Supplementary Note: Sequential edits to a nanobody modelled against a bacterial 3-hydroxyacyl-CoA dehydrogenase

The target is a bacterial 3-hydroxyacyl-CoA dehydrogenase, possibly a single domain of it, and the binder is a nanobody of 124 residues. Both are numbered sequentially along the chains shown.

Target sequence: MKLQDKSVLITGAGSGLGFETCKILAAAGARVAGFDRDADALAGLAERIGTPLFTHALDVTDEEAVRLAVDRACEEFGAVHAVINCAGVGDAAKTVSRGEVFPSEVWHKVISINLTGTFNMVKYGALAMMRNEPDVETGERGVIVNTSSGAAKHGQMGQAAYAASKAGVLGLTLPVARDLAGDSIRVVAISPGLFDTAMVAGLPDKVRDALVQKMILFPNRMGTGAEFGALVQHIIENSYLNATSIDLDAGARMTNR
Starting binder sequence: QVQLQESGGGLVQAGGSLRLSCATSTHLSDLILVAWFRQAPGKEREFVAVLRISGGYTDYANSVKNRFTISRDNAKNTVYLQMNSLKPEDTAVYYCAAIPNPFAPDSKKPLLNWGQGTQVTVSS

Backbone model:
Amino acid sequence: MKLQDKSVLITGAGSGLGFETCKILAAAGARVAGFDRDADALAGLAERIGTPLFTHALDVTDEEAVRLAVDRACEEFGAVHAVINCAGVGDAAKTVSRGEVFPSEVWHKVISINLTGTFNMVKYGALAMMRNEPDVETGERGVIVNTSSGAAKHGQMGQAAYAASKAGVLGLTLPVARDLAGDSIRVVAISPGLFDTAMVAGLPDKVRDALVQKMILFPNRMGTGAEFGALVQHIIENSYLNATSIDLDAGARMTNR
Amino acid sequence: QVQLQESGGGLVQAGGSLRLSCATSTHLSDLILVAWFRQAPGKEREFVAVLRISGGYTDYANSVKNRFTISRDNAKNTVYLQMNSLKPEDTAVYYCAAIPNPFAPDSKKPLLNWGQGTQVTVSS
């Protein structure tokens, strides 16, 4: 569907790829709702982007809060046309280390946020999209874009919970797309590689170069938020993309360590 | 959270040598890289050297290239900075920093974990 004047919900909007996606889609003429747990990051979001947008503090693991946040966005915009799930955490621990097993609280945190929280947004976003009239040009009611990771297939040491959560995001893609096909709603995942976000901000160039050595084919650099946001926009605007995942990684494969 | 402790600083005459040590609380194989930085009084912290643990890639600031060498001892979980042909302008507090493995893109925490620093003073 054409993005102009469409209503887009973005989780993880306060930083990283979620922030960059807010910036790109707002500049393309979308009505953006930014969701994040970090209320302070949301408070500054309009100034950092350079355009007004709707914001709402949200813990995606709180299903009732998700329901209410989607309802608030519907009240603000009149509809929901896209949901972009960028919220996630990468807490890590070895399976066993120094006689201690993997902390169950780390497992539950990562699975809760990355997988359960993504699915909460999927099901309430889809429910809102089902009320839409089909797009005049494409016939679709909406699109859901989820963020997986290269770690879903080639995770590093310590990433058991992270890799499992992101593989779960890949795994739900086809079943959800099948469930929603009769409602003309698309589901697509992105598996990003190494991206130059606030997390790597302030690293000297030579430290950044050392970080990515031998993991990336071409271009031999980290991806930009603009490149991620451009793919999100293309997924929204190319209605033949459905029930699949797209690697955005410059051919990156994570080393063992 | 990885813990880093620098040692080996001190007073040395120009043209002399020192070896700094960065002891890590974890196996070096649990780190992606270790880097050295320095901060002279009244100046910004600046990059000195980096070692990528996997594959052994190294790089250096232009001001120390061919005088300083970064290396490691896996058995001791220690990274070294060998400093030769020292100059008065090398006077600074030297910090080691590390990026632990795994690299988690969703974290809001800064990637670099810092040591407390060790003073190097080069007299003329």

Every structure here is modelled, and each effect on binding is a computational call, drawn from how a structure prediction model scored the interface; nothing is measured. Each round applies its edits to the incumbent, the best design so far.

The site centres on a pocket lined by target glycine-rich loops (G12 to S15, G88 to G90) and by Y162 and K166, the catalytic pair typical of this enzyme family. Beside it lies a greasy patch formed by M199, L203, V207, A210 and L211, edged by the charged residues K206 and R257. In the starting model, binder CDR3 enters the pocket, with D106 hydrogen-bonded to target Y162. CDR1 and CDR2 cover the patch, where L33 packs on V207, A210 and L211. Framework residues F37 and F47 add contacts around P204.

The first round combines A35Y and D106Q. Binder A35, in CDR1, only grazes target V207, while D106, in CDR3, packs on G88, V89 and Y162 and hydrogen-bonds to Y162. Benchmarked against the incumbent, the A35Y, D106Q variant is predicted to rank lower for binding, and the start remains the incumbent. Y35 gains a hydrogen bond to the V207 backbone, and Q106 bonds to the C86 backbone, Y162 and K166. However, L33 loses V207 and Y60 loses its backbone bond to K206. The bulk of Y35 may disturb its neighbours, though the two edits cannot be separated.

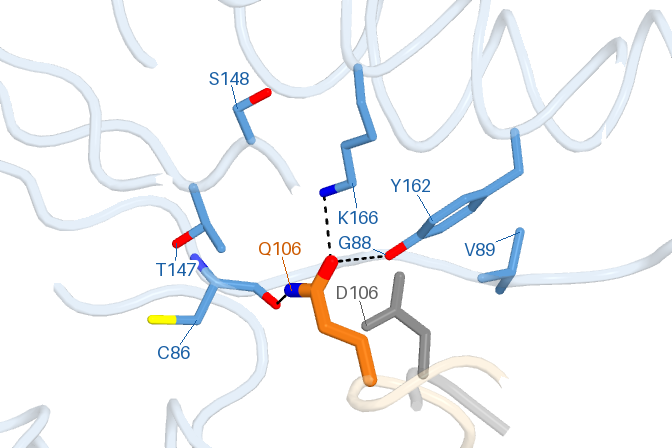
Close-up of D106Q near target C86, Y162 and K166, with the old side chain gray, the new one orange and the target's residues blue. In every panel, a dashed line is a polar contact in that particular model; a bond that most other predictions lack is treated as absent in the text.

The next round makes one edit, P105A, in CDR3. P105 lies close to target M199 with little real contact. The P105A variant is predicted to bind about as strongly as the incumbent, which stays in place. A105 makes no lasting contact, so exchanging one small nonpolar side chain for another plausibly costs little here.

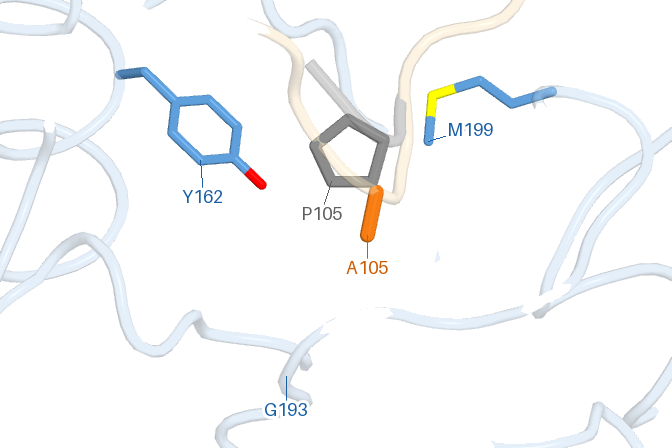
Close-up of P105A near target Y162, G193 and M199.

The following round pairs S29V in CDR1 with A104G in CDR3. S29 sits at the edge of target R257, and A104 packs on G90. All told, the S29V, A104G variant is predicted to bind the target no differently, and the incumbent is unchanged. V29 packs on R257 and its backbone hydrogen-bonds there, while G104 gives up G90. The gain and the loss may offset each other.

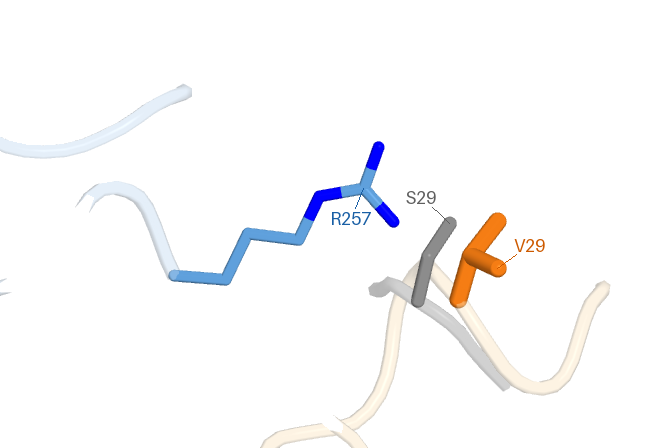
Close-up of S29V beside target R257.

D30S and D106Y come next. D30, in CDR1, forms a salt bridge with target K94; D106 still packs on G88, V89 and Y162 and hydrogen-bonds to Y162. Evaluated together, they give a binder predicted to bind as strongly as the incumbent, which is retained. S30 loses K94, but Y106 keeps the packing and adds a hydrogen bond to K166. The aromatic ring and hydroxyl of Y106 may compensate for the lost charge pair.

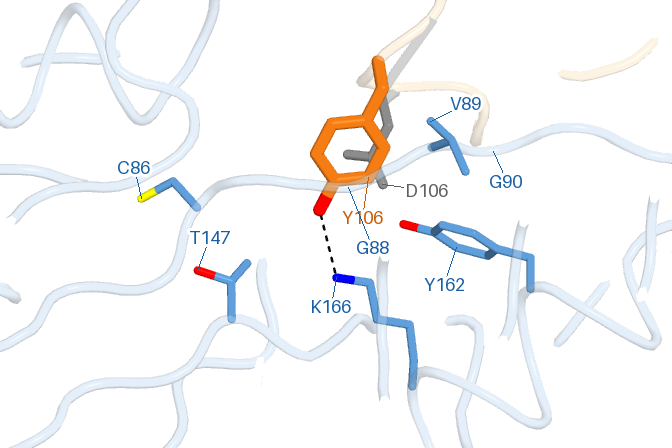
Close-up of D106Y among target G88, V89, Y162 and K166.

Another round changes the same loops, with S29Y and D106L. The old residues are again S29, at the edge of target R257, and D106, bound to Y162. Benchmarked against the incumbent, the S29Y, D106L variant is predicted to rank lower for binding and is not carried forward. Y29 packs on R257, but L106 keeps only G88, and F103 loses M199. Leucine cannot hydrogen-bond to Y162, a likely contributor, although S29Y is not excluded.

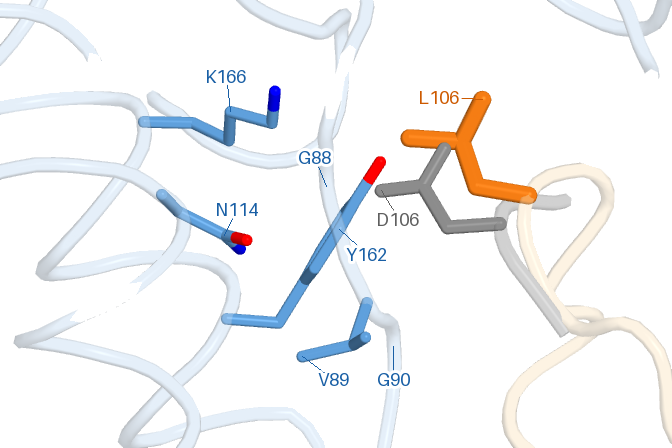
Close-up of D106L near target G88, V89, Y162 and K166.

R52I is a single edit in CDR2. The R52 side chain hydrogen-bonds to the backbone of target A210 and L211. The R52I variant is predicted to bind less strongly, and the incumbent stands. I52 packs on A210 and K214, and D106 gains a salt bridge with K166, yet the R52 hydrogen bonds vanish along with Y60's backbone bond to K206. The likely reason is that a greasy side chain cannot satisfy the exposed backbone.

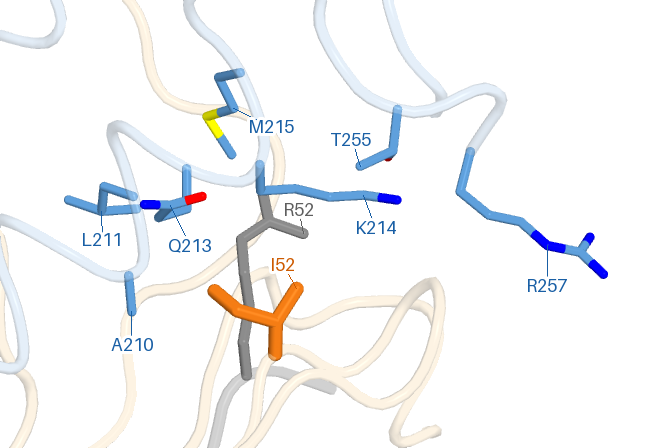
Close-up of R52I near target A210, L211, K214 and R257.

S107N, in CDR3, is also a lone edit. S107 makes only slight contact with target M199. All told, the S107N variant is predicted to bind the target no differently, so the incumbent stays. N107 touches M199 just as lightly, while F103 loses its packing there. One small polar side chain seems to stand in for another.

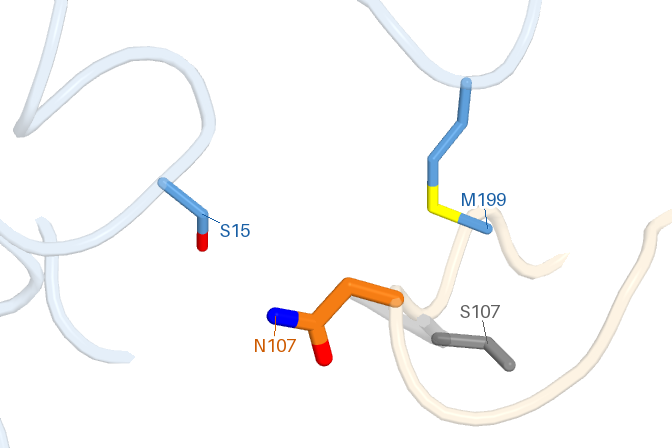
Close-up of S107N near target S15 and M199, with the old binder laid onto the new pose.

The next round combines P100G and K108R, both in CDR3. P100 has no lasting target contact, and K108 only skirts S15 and D36. Evaluated together, they give a binder predicted to bind far more strongly than the incumbent, and it becomes the new incumbent. G100 still touches nothing, whereas R108 hydrogen-bonds to S15 and forms a salt bridge with D36. That charge pairing is a plausible source of the gain, but P100G could also contribute by altering the loop.

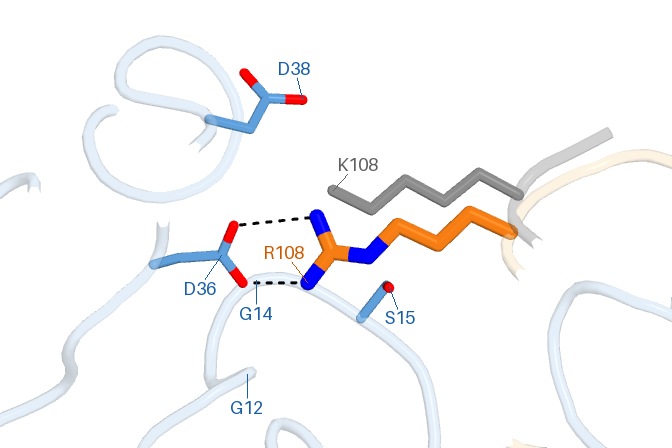
Close-up of K108R near target G12, S15 and D36.

P102L and L111I are applied to this new incumbent. In CDR3, P102 packs on target A92, Q156 and Q159, and L111 packs on M199. Benchmarked against the incumbent, the P102L, L111I variant is predicted to rank lower for binding and is set aside. L102 turns to L194 and L211, and I111 reaches L203 as well as M199. F103 meanwhile loses its backbone bond to Q159 and its packing on F195. Losing proline's rigidity may let the loop shift, though either edit could be responsible.

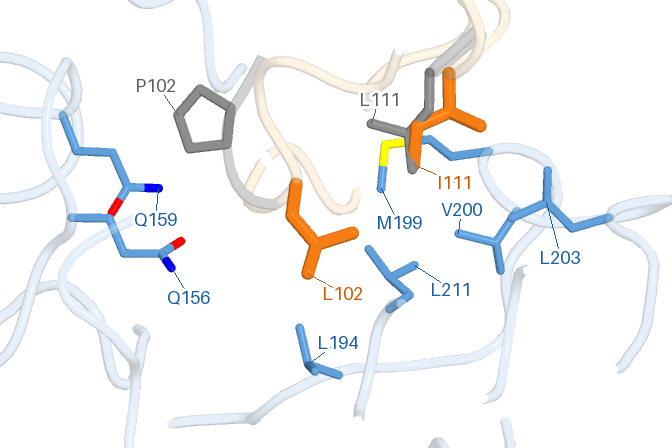
Close-up of P102L and L111I near target Q156, Q159, M199, L203 and L211.

N101A and P105A form the next pair in CDR3. N101 has no lasting contact, and the P105 backbone hydrogen-bonds to target T197. The N101A, P105A variant is predicted to bind more strongly, and it becomes the incumbent. A101 remains free of the target, A105 lies loosely near L17, Y162 and T197, and S54 gains packing on R257. These contacts do not explain the gain, and neither edit can be credited alone.

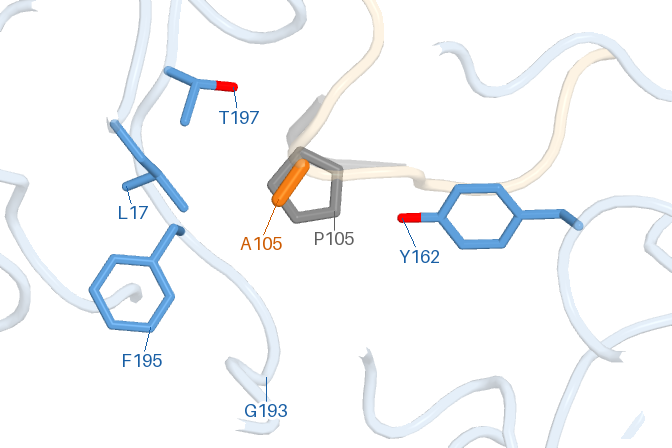
Close-up of P105A near target L17, Y162 and T197.

S107R returns to a position seen earlier, where S107 now packs on target M199. All told, the S107R variant is predicted to bind the target more weakly, and the incumbent is kept. R107 still packs on M199, but the binder's K109 loses its salt bridge with target D91. The large, positively charged side chain finds no acidic partner and may disturb that neighbour.

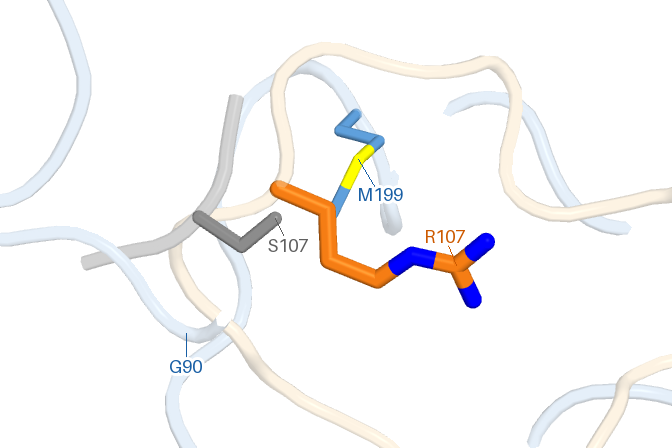
Close-up of S107R near target G90 and M199.

R52M and D59Q change CDR2. The R52 side chain now hydrogen-bonds to the backbone of target A210, L211 and R257 and packs on Q213; D59 forms a salt bridge with K206. Evaluated together, they give a binder predicted to bind far more weakly than the incumbent, which remains. M52 only packs, on A210 and K214, and Q59 touches K206 without a charge pair. Losing both polar anchors is a reasonable explanation, with the shares unresolved.

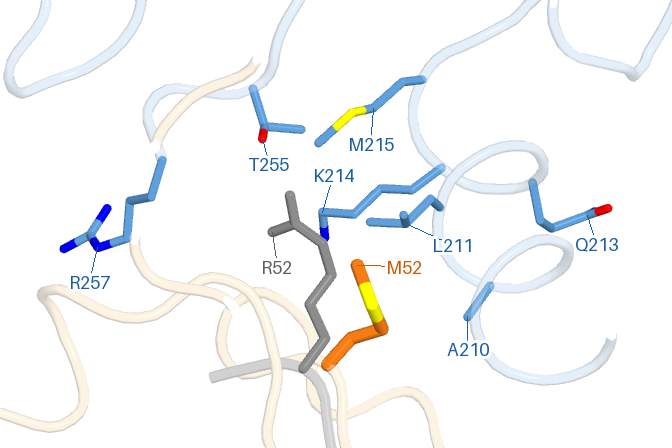
Close-up of R52M near target A210, L211, K214 and R257.

P102I is made alone. P102 packs on target A92, Q156 and Q159. Benchmarked against the incumbent, the P102I variant is predicted to rank far lower for binding, and the incumbent holds. I102 keeps Q156 and Q159 but loses A92, and the backbone pairing of L111 with M199 disappears. Proline's rigid ring may help to hold CDR3 in shape.

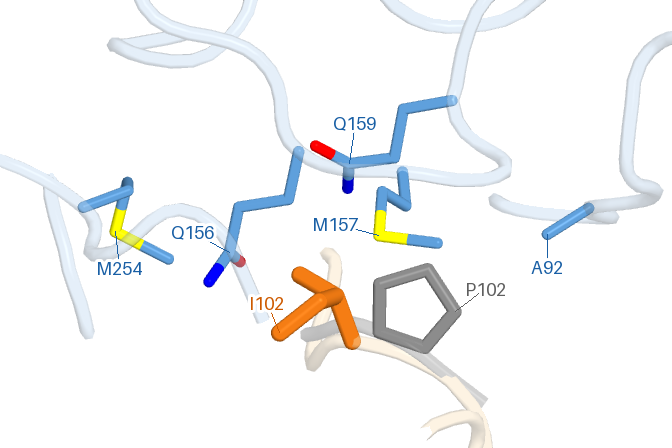
Close-up of P102I near target A92, Q156 and Q159.

I99A, also alone, lies at the start of CDR3, where I99 makes marginal contact with target L211. The I99A variant is predicted to bind more strongly, and it becomes the incumbent. A99 itself touches nothing lasting, but the A105 backbone now hydrogen-bonds to T197, and L111 packs on L203 and L211. The smaller side chain may leave room for the loop to settle.

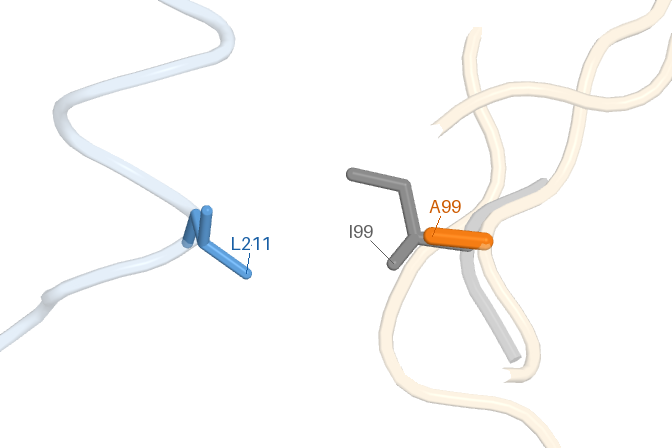
Close-up of I99A near target L211.

R52Q and S54E share the last round. The R52 side chain hydrogen-bonds to the backbone of target A210, L211 and R257, and S54 sits lightly against R257. All told, the R52Q, S54E variant is predicted to bind the target more weakly, leaving the incumbent in place. Q52 bonds to the backbone of A210 and Q213 but gives up L211 and R257, and E54 forms no salt bridge with R257. The shorter, neutral glutamine probably reaches less, though S54E may also matter.

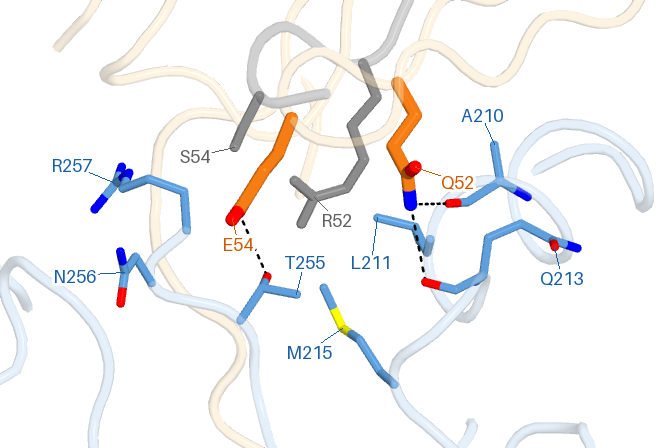
Close-up of R52Q and S54E near target A210, L211, Q213 and R257.

The best design is therefore the one reached with I99A. It carries I99A, P100G, N101A, P105A and K108R, and is predicted to bind far more strongly than the start.

Final binder sequence: QVQLQESGGGLVQAGGSLRLSCATSTHLSDLILVAWFRQAPGKEREFVAVLRISGGYTDYANSVKNRFTISRDNAKNTVYLQMNSLKPEDTAVYYCAAAGAPFAADSRKPLLNWGQGTQVTVSS

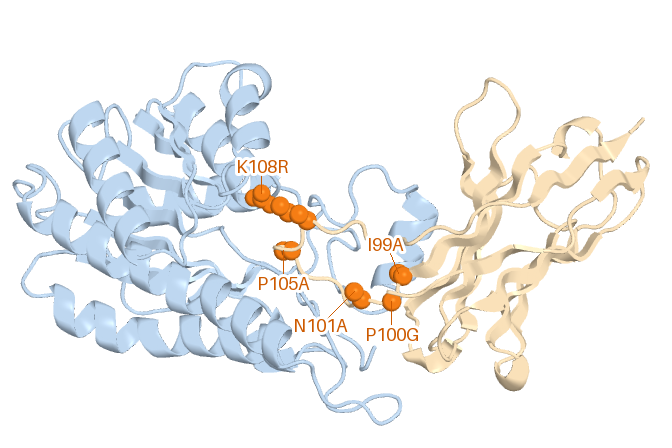
The whole final complex, with the target pale blue, the binder pale orange and the side chains that differ from the start shown as orange spheres.

Taken together, the predictions favor a binder that fills the pocket with a well-shaped CDR3 and anchors its rim with charge. Position 108 appears to want arginine, facing target S15 and D36, although its gain arrived together with P100G. Position 52 also favors arginine, which reaches backbone on the patch: isoleucine alone is predicted to be worse, and methionine and glutamine fare poorly in paired edits. Position 102 favors proline, since isoleucine alone is strongly disfavored and leucine loses in a pair. At 106, aspartate suits Y162 and K166; tyrosine seems tolerated, while glutamine and leucine appear only in weaker pairs. Position 107 accepts small polar side chains but not arginine. Position 99 favors alanine over isoleucine, and alanine at 105 is neutral alone and part of a later gain. D59 opposite K206 is worth keeping, though its own contribution is not isolated. L33, F37 and F47, never edited, supply the greasy contacts in the model. The choices to avoid are greasy replacements for R52, isoleucine and probably leucine in place of P102, and a large, positively charged side chain at 107.